Q: The target is a type II toxin-antitoxin system RelE/ParE family toxin from Legionella gresilensis.

Target sequence: MNDINKLITVVETAEFIKQASKFMSDETRREFIDYIAASPCSGDLITGTGGVRKVRWASDPAKGKSGGSRVIYFYHNDNMPLFLFTAYSKATRENISQSERNALKMVVKQLVDIYRSDNND

Starting minibinder: MKKKLSKEAKELEEEAKEYGLNVYFFPGMDSPEELKKFKKFLKRYVKPKDSKDFKNSINDDLGRAERLDFLAKSLSKKGEKE

Folding the sequences together gives this model.
Amino acid sequence: MNDINKLITVVETAEFIKQASKFMSDETRREFIDYIAASPCSGDLITGTGGVRKVRWASDPAKGKSGGSRVIYFYHNDNMPLFLFTAYSKATRENISQSERNALKMVVKQLVDIYRSDNND
Amino acid sequence: MKKKLSKEAKELEEEAKEYGLNVYFFPGMDSPEELKKFKKFLKRYVKPKDSKDFKNSINDDLGRAERLDFLAKSLSKKGEKE
């Protein structure tokens, strides 16, 4: 379990940047990054993904969005960065299919393997 | 005043953008070891050659960035039909 005293390195993927910009200001997005870096386990685990989580965050009312958004991210442990995969509004998407969960599991395993194997030496 | 990121961390943040990533290192968490690990990760995150042979590669991590990007785009799309 992670305490809020820890700040993990956060990586935004290109897709997260693209999607979040649709309903988050730069300020709202930076607030989220600070929050999730301090609370990497705050999101709910998505079953069958090997560590992918989703968490709700505020939308920017100035962009005409309300109700909030979901951020999909991967957190393994404090020895590698937390990866922001994407975001979407609640109205856009309800569920992540079993096929998507299986694919996430394979991708995050590969990310972990890359990070570990390159740093053992 | 706040701590500042090292020059190496700032340079690595700029390098990551060439791969389509924004990395946020926090002051005090940008040790030389952390930066070295991330730099090695970026080298393996390089846009891969698209090939069916990729899944058979023993020591080749090419394609991981492409798979991540494809999957992230798939998760973002409205109209998930299942």

A: All structures and binding effects here are predicted by computation, not measured in a laboratory.

Q: What happens when the first trial changes binder methionine 29 to lysine?

A: Predicted affinity is essentially unchanged, so the starting design remains the incumbent. In this loop, methionine only grazes target Leu7 and Thr9. Lysine instead hydrogen-bonds to the backbone of target Asp78, with no evident benefit.

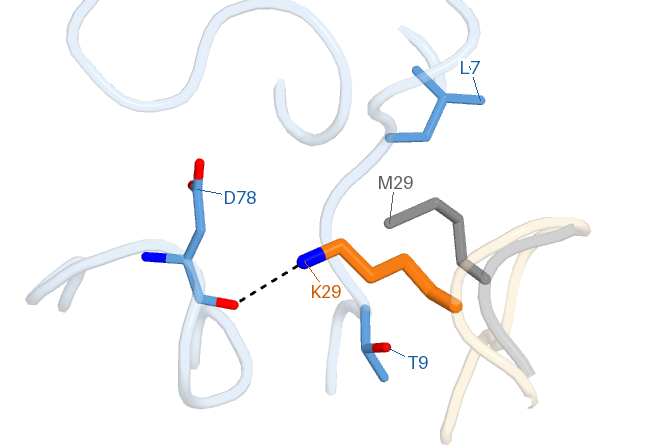
Binder methionine 29 to lysine, with the old side chain gray, the new one orange, and target Leu7, Thr9 and Asp78 blue. Dashes in these pictures mark polar contacts in a single prediction; the text follows the consensus of the predictions, so the two can differ.

Q: What about arginine 64 to leucine with alanine 72 to valine, both in the binder's fourth helix?

A: The pair is predicted to boost binding and is carried forward. Leu64 keeps arginine's contacts with target Gln110 and Ile114 and adds Leu111, while Val72 stays against target Glu15 and also reaches Phe85. Extra hydrophobic packing plausibly helps, though neither edit can be credited alone.

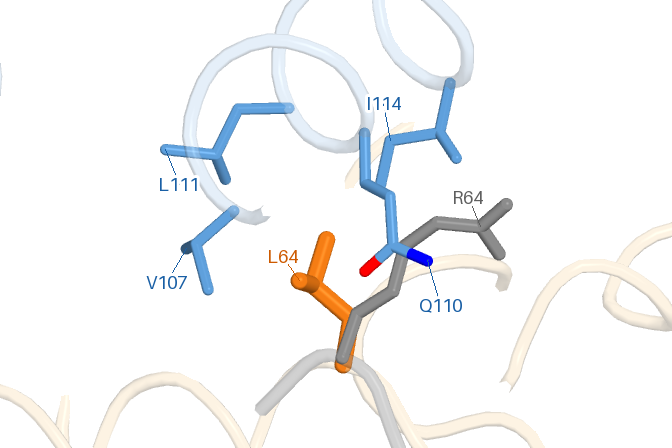
Binder arginine 64 to leucine, beside target Val107, Gln110, Leu111 and Ile114.

Q: How does isoleucine 58 to leucine fare, in the third helix?

A: Predicted binding holds about level, and the incumbent stays. Neither side chain makes lasting contact with the target in this pose.

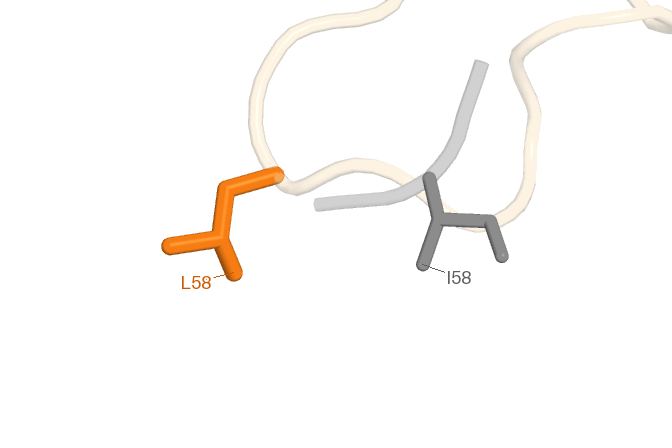
Binder isoleucine 58 to leucine, with the old binder superimposed on the new pose.

Q: And glutamate 34 to arginine, in the second helix?

A: There is no appreciable predicted change, so glutamate is retained. It brushes target Thr9 and Tyr115, while arginine brushes target Asp78 and Tyr115. Such marginal contact may be why reversing the charge matters little.

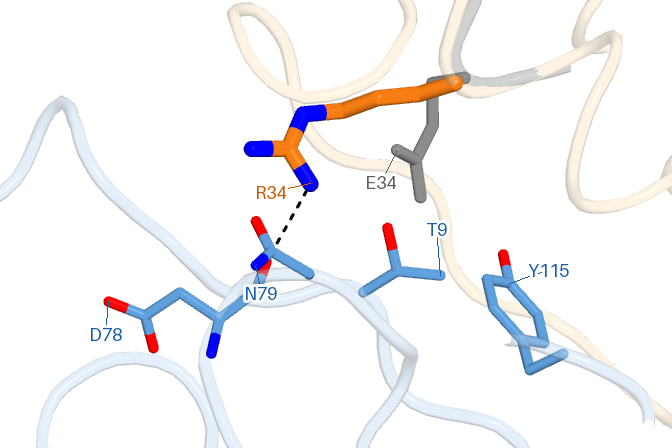
Binder glutamate 34 to arginine, near target Thr9, Asp78, Asn79 and Tyr115.

Q: What does lysine 37 to arginine do in the same helix?

A: It brings a predicted gain, making a new incumbent. Its own contacts don't explain this: lysine hydrogen-bonds to the backbone of target Asn79 and rests against Tyr115, whereas arginine only skims those residues and Asn119. The pose shifts, however. Binder Phe54 and Ile58 now meet target Ala14, binder Asn22 settles against target Glu12, and binder Leu64 leaves target Gln110, Leu111 and Ile114.

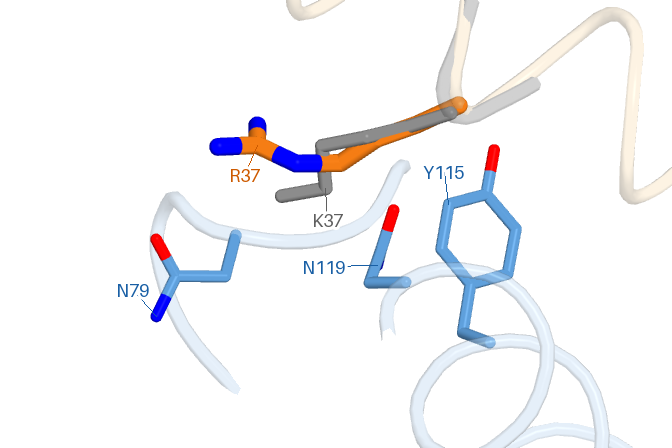
Binder lysine 37 to arginine, near target Asn79, Tyr115 and Asn119.

Q: What comes of phenylalanine 26 to tryptophan, in the loop after the binder's strand?

A: Predicted affinity is lower, and the edit is dropped. Phenylalanine lies against target Leu7, Ile8 and Ala37. Tryptophan contacts target Leu7, Ile33, Asp34 and Ala37 and hydrogen-bonds to the Ile8 backbone, but the binder moves, and its Lys40 loses a salt bridge to target Asp121. The larger ring may fit only at the expense of contacts elsewhere.

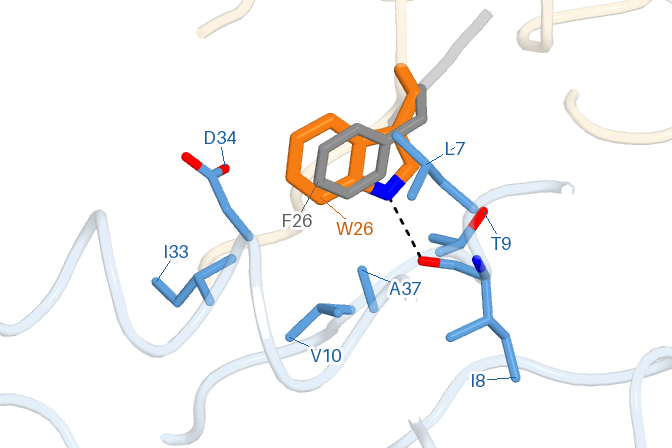
Binder phenylalanine 26 to tryptophan, among target residues including Leu7, Ile8, Ile33, Asp34 and Ala37.

Q: And tyrosine 24 to methionine, within the strand?

A: That is predicted to diminish binding, so tyrosine stays. Tyr24 pairs its backbone with target Val10, hydrogen-bonds to target Glu12 and Arg29, and presses against Glu12 and Ile33. Methionine merely grazes target Thr9, Val10 and Arg30 in a shifted pose. A rigid ring with a polar tip seems to anchor the strand as a flexible chain cannot.

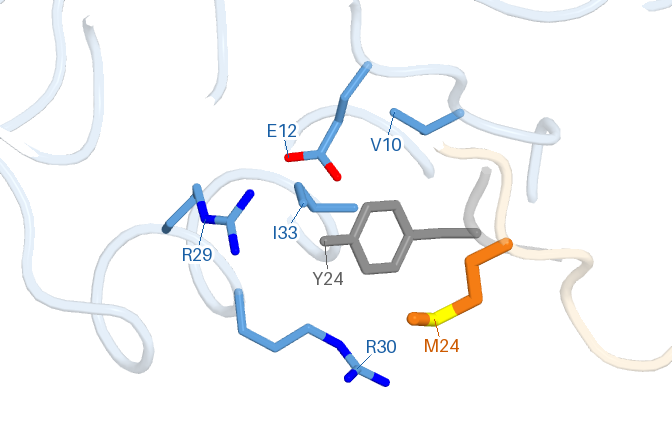
Binder tyrosine 24 to methionine, with target Val10, Glu12, Arg29, Arg30 and Ile33.

Q: How does phenylalanine 25 to glutamine turn out, just past the strand?

A: It gives a large predicted loss, and the incumbent stands. Phenylalanine rests on target Thr9, which glutamine hardly reaches. The binder repositions, and its Tyr24 loses both packing and hydrogen bonding with target Glu12, suggesting that the ring helps hold its neighbours in place.

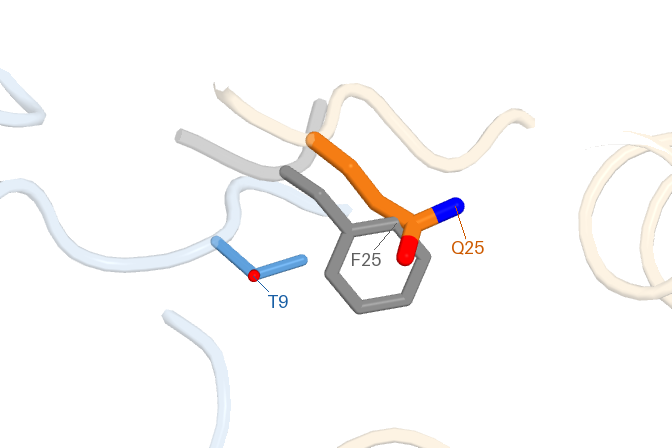
Binder phenylalanine 25 to glutamine, beside target Thr9.

Q: What about phenylalanine 25 to leucine?

A: Predicted affinity is again far lower, so phenylalanine remains. Leucine preserves contact with target Thr9, yet the pose changes and binder Tyr24 again loses its hydrogen bond to target Glu12. Hydrophobicity alone appears insufficient, and phenylalanine's particular size and shape probably matter.

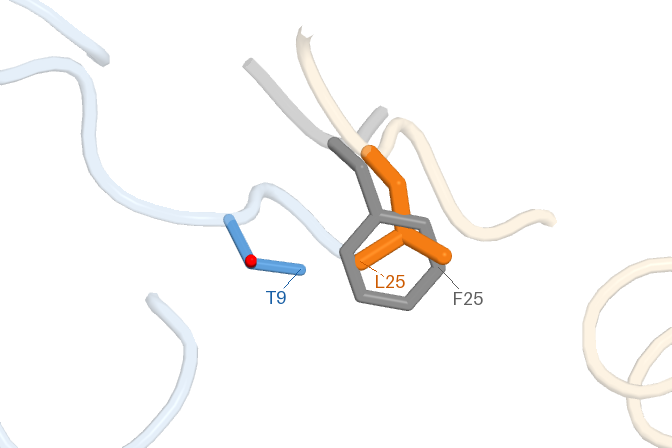
Binder phenylalanine 25 to leucine, beside target Thr9.

Q: What follows from isoleucine 58 to valine together with alanine 65 to glycine?

A: The result is a predicted loss, and neither edit is kept. In the incumbent's present pose, Ile58 lies against target Ala14 and Glu15, its backbone hydrogen-bonding to target Lys18, while binder Ala65 sits on target Ser99 and Glu100. Neither replacement keeps a steady contact as the binder shifts. Valine has less reach and glycine may loosen the fourth helix, but this trial cannot separate their effects.

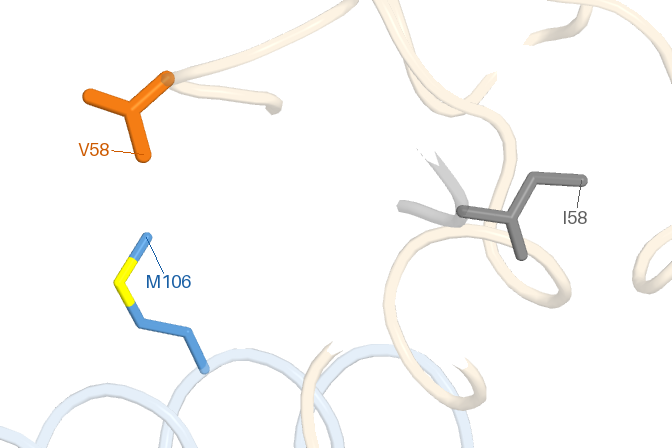
Binder isoleucine 58 to valine, with target Met106 and the old binder superimposed on the new pose.

Q: And valine 23 to serine, in the strand, combined with phenylalanine 25 to tyrosine?

A: Together they are predicted to diminish binding sharply, and both are discarded. Valine nestles against target Val11, whereas serine only brushes Val10 and Val11. Tyrosine trades packing on target Thr9 for a hydrogen bond to target Asp34, and binder Tyr24 parts from target Glu12 as the pose moves. Added polarity may unsettle this stretch, though each edit's share is unknown.

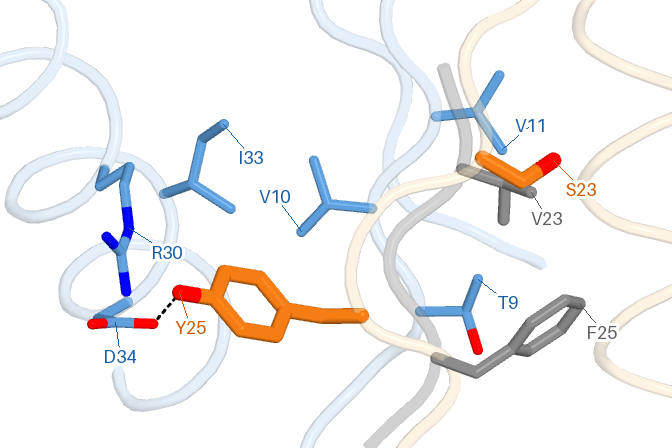
Binder valine 23 to serine and phenylalanine 25 to tyrosine, with target Thr9, Val10, Val11, Arg30, Ile33 and Asp34.

Q: What does phenylalanine 26 to aspartate do?

A: It lowers predicted affinity, leaving the incumbent in place. Aspartate retains target Leu7 but gives up Ile8 and Ala37, and the shifted binder draws its Phe54 and Ile58 off target Ala14. A short, charged group seems ill suited to this nonpolar patch. Considering tryptophan too, the site appears to prefer a hydrophobic ring of moderate size.

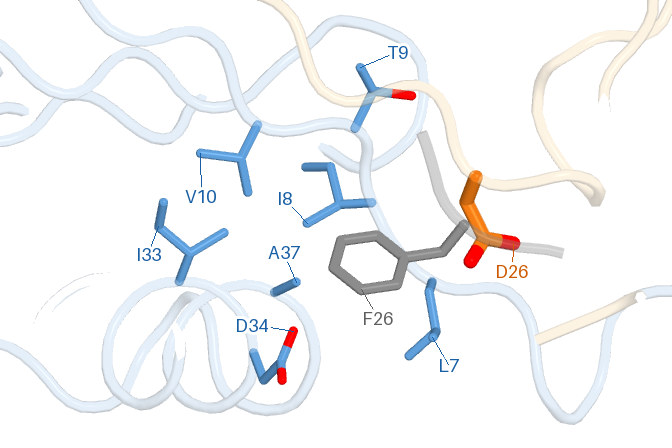
Binder phenylalanine 26 to aspartate, among target residues including Leu7, Ile8 and Ala37.

Q: How about valine 23 to tryptophan?

A: The predicted loss is large, so valine stays. Tryptophan keeps target Val11 and adds Pro81, but the pose shifts: binder Phe38 comes off target Val11, and binder Phe25 off target Thr9. The bulky ring probably crowds its neighbours. A compact hydrophobic residue seems best here, which also fits the trial containing serine.

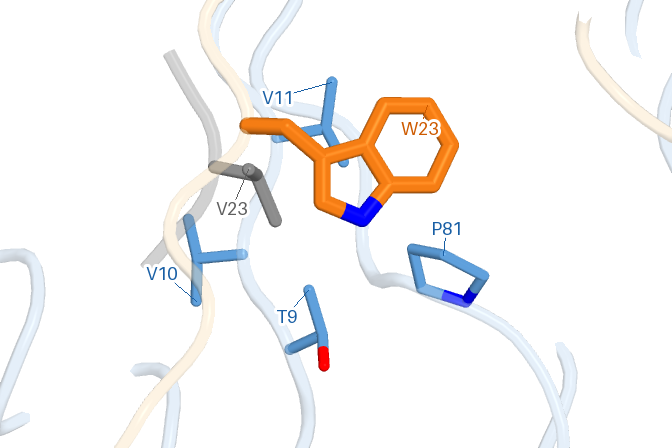
Binder valine 23 to tryptophan, with target Thr9, Val10, Val11 and Pro81.

Q: What happens with alanine 65 to arginine?

A: Binding is predicted to diminish, and alanine is retained. It sits against target Ser99 and Glu100, while arginine finds no lasting partner in the altered pose. The helices may approach closely enough here to suit a methyl group, which glycine lacks and arginine far outgrows.

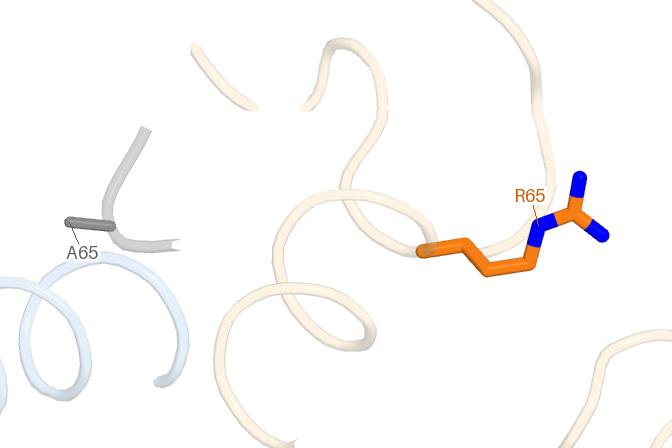
Binder alanine 65 to arginine, with the old binder superimposed on the new pose.

Q: And leucine 71 to alanine, further along that helix?

A: Predicted affinity is lower, so the incumbent holds. Leucine leans on target Val107, whereas alanine meets target Ala103 instead. The accompanying shift puts binder Asp69 near target Glu15, both negatively charged. Reduced hydrophobic coverage and that repulsion could each contribute.

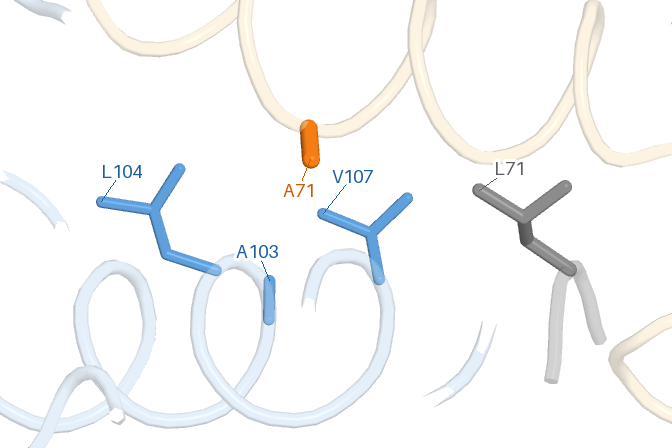
Binder leucine 71 to alanine, with target Ala103, Leu104 and Val107.

Q: What about arginine 44 to glutamine, in the second helix?

A: This edit is predicted to boost binding and joins the incumbent. Arginine forms a salt bridge with target Asp118, while glutamine has no steady target contact. Binder Lys40 switches its salt bridge from target Asp121 to Asp118, and binder Arg37 gains a hydrogen bond to the backbone of target Asn79. Removing a positive charge may let these neighbours settle more favorably.

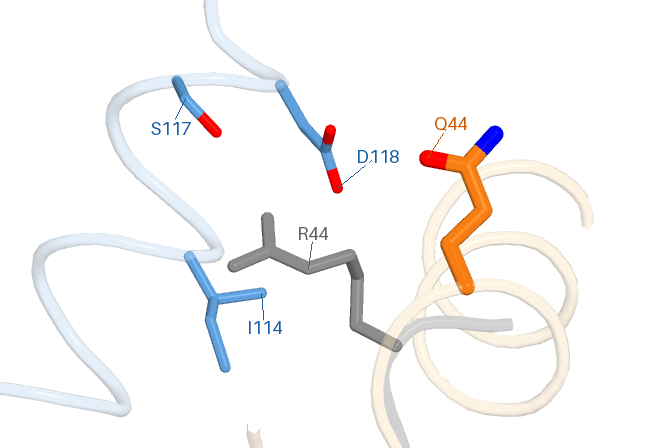
Binder arginine 44 to glutamine, near target Ile114, Ser117 and Asp118.

Q: Which design is best overall?

A: It is the one carrying lysine 37 to arginine, arginine 44 to glutamine, arginine 64 to leucine and alanine 72 to valine. Its predicted affinity is far higher than the starting design's, and its interface is modelled with confidence.

Final minibinder: MKKKLSKEAKELEEEAKEYGLNVYFFPGMDSPEELKRFKKFLKQYVKPKDSKDFKNSINDDLGLAERLDFLVKSLSKKGEKE

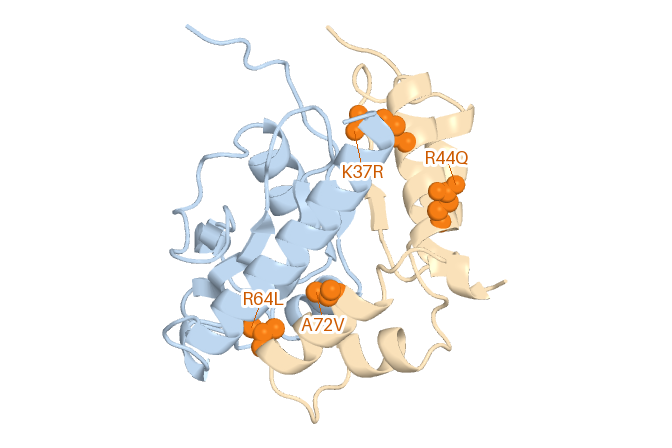
The whole final complex, with the target pale blue, the binder pale orange and side chains that differ from the start as orange spheres.

Q: What does this target want from a binder?

A: The predictions favor a short binder strand whose Asn22 and Tyr24 pair backbones with target Glu12 and Val10. Around it, they favor compact, hydrophobic Val23 on target Val11, the ring and hydroxyl of Tyr24 at target Glu12, Phe25 on target Thr9, and Phe26 against target Leu7 and Ala37.

The favored helices supply mostly nonpolar surfaces. Binder Phe41, never varied, covers target Phe83, Leu111, Ile114 and Tyr115. Binder Ile58 meets target Ala14, small Ala65 fits against target Ser99 and Glu100, and Leu68, Leu71 and Val72 gather around target Val107. Binder Leu64 ends up by target Thr86 and Glu100, away from its earlier partners. In the second helix, the predictions prefer Arg37 and neutral Gln44, leaving target Asp118 to binder Lys40.

They disfavor shrinking binder Leu71, putting arginine at 65, and replacing the aromatics at 24 and 26. The largest predicted losses all involve binder positions 23 or 25, even when the new side chain keeps its own contact, so each edit is best judged by its effect on the whole interface.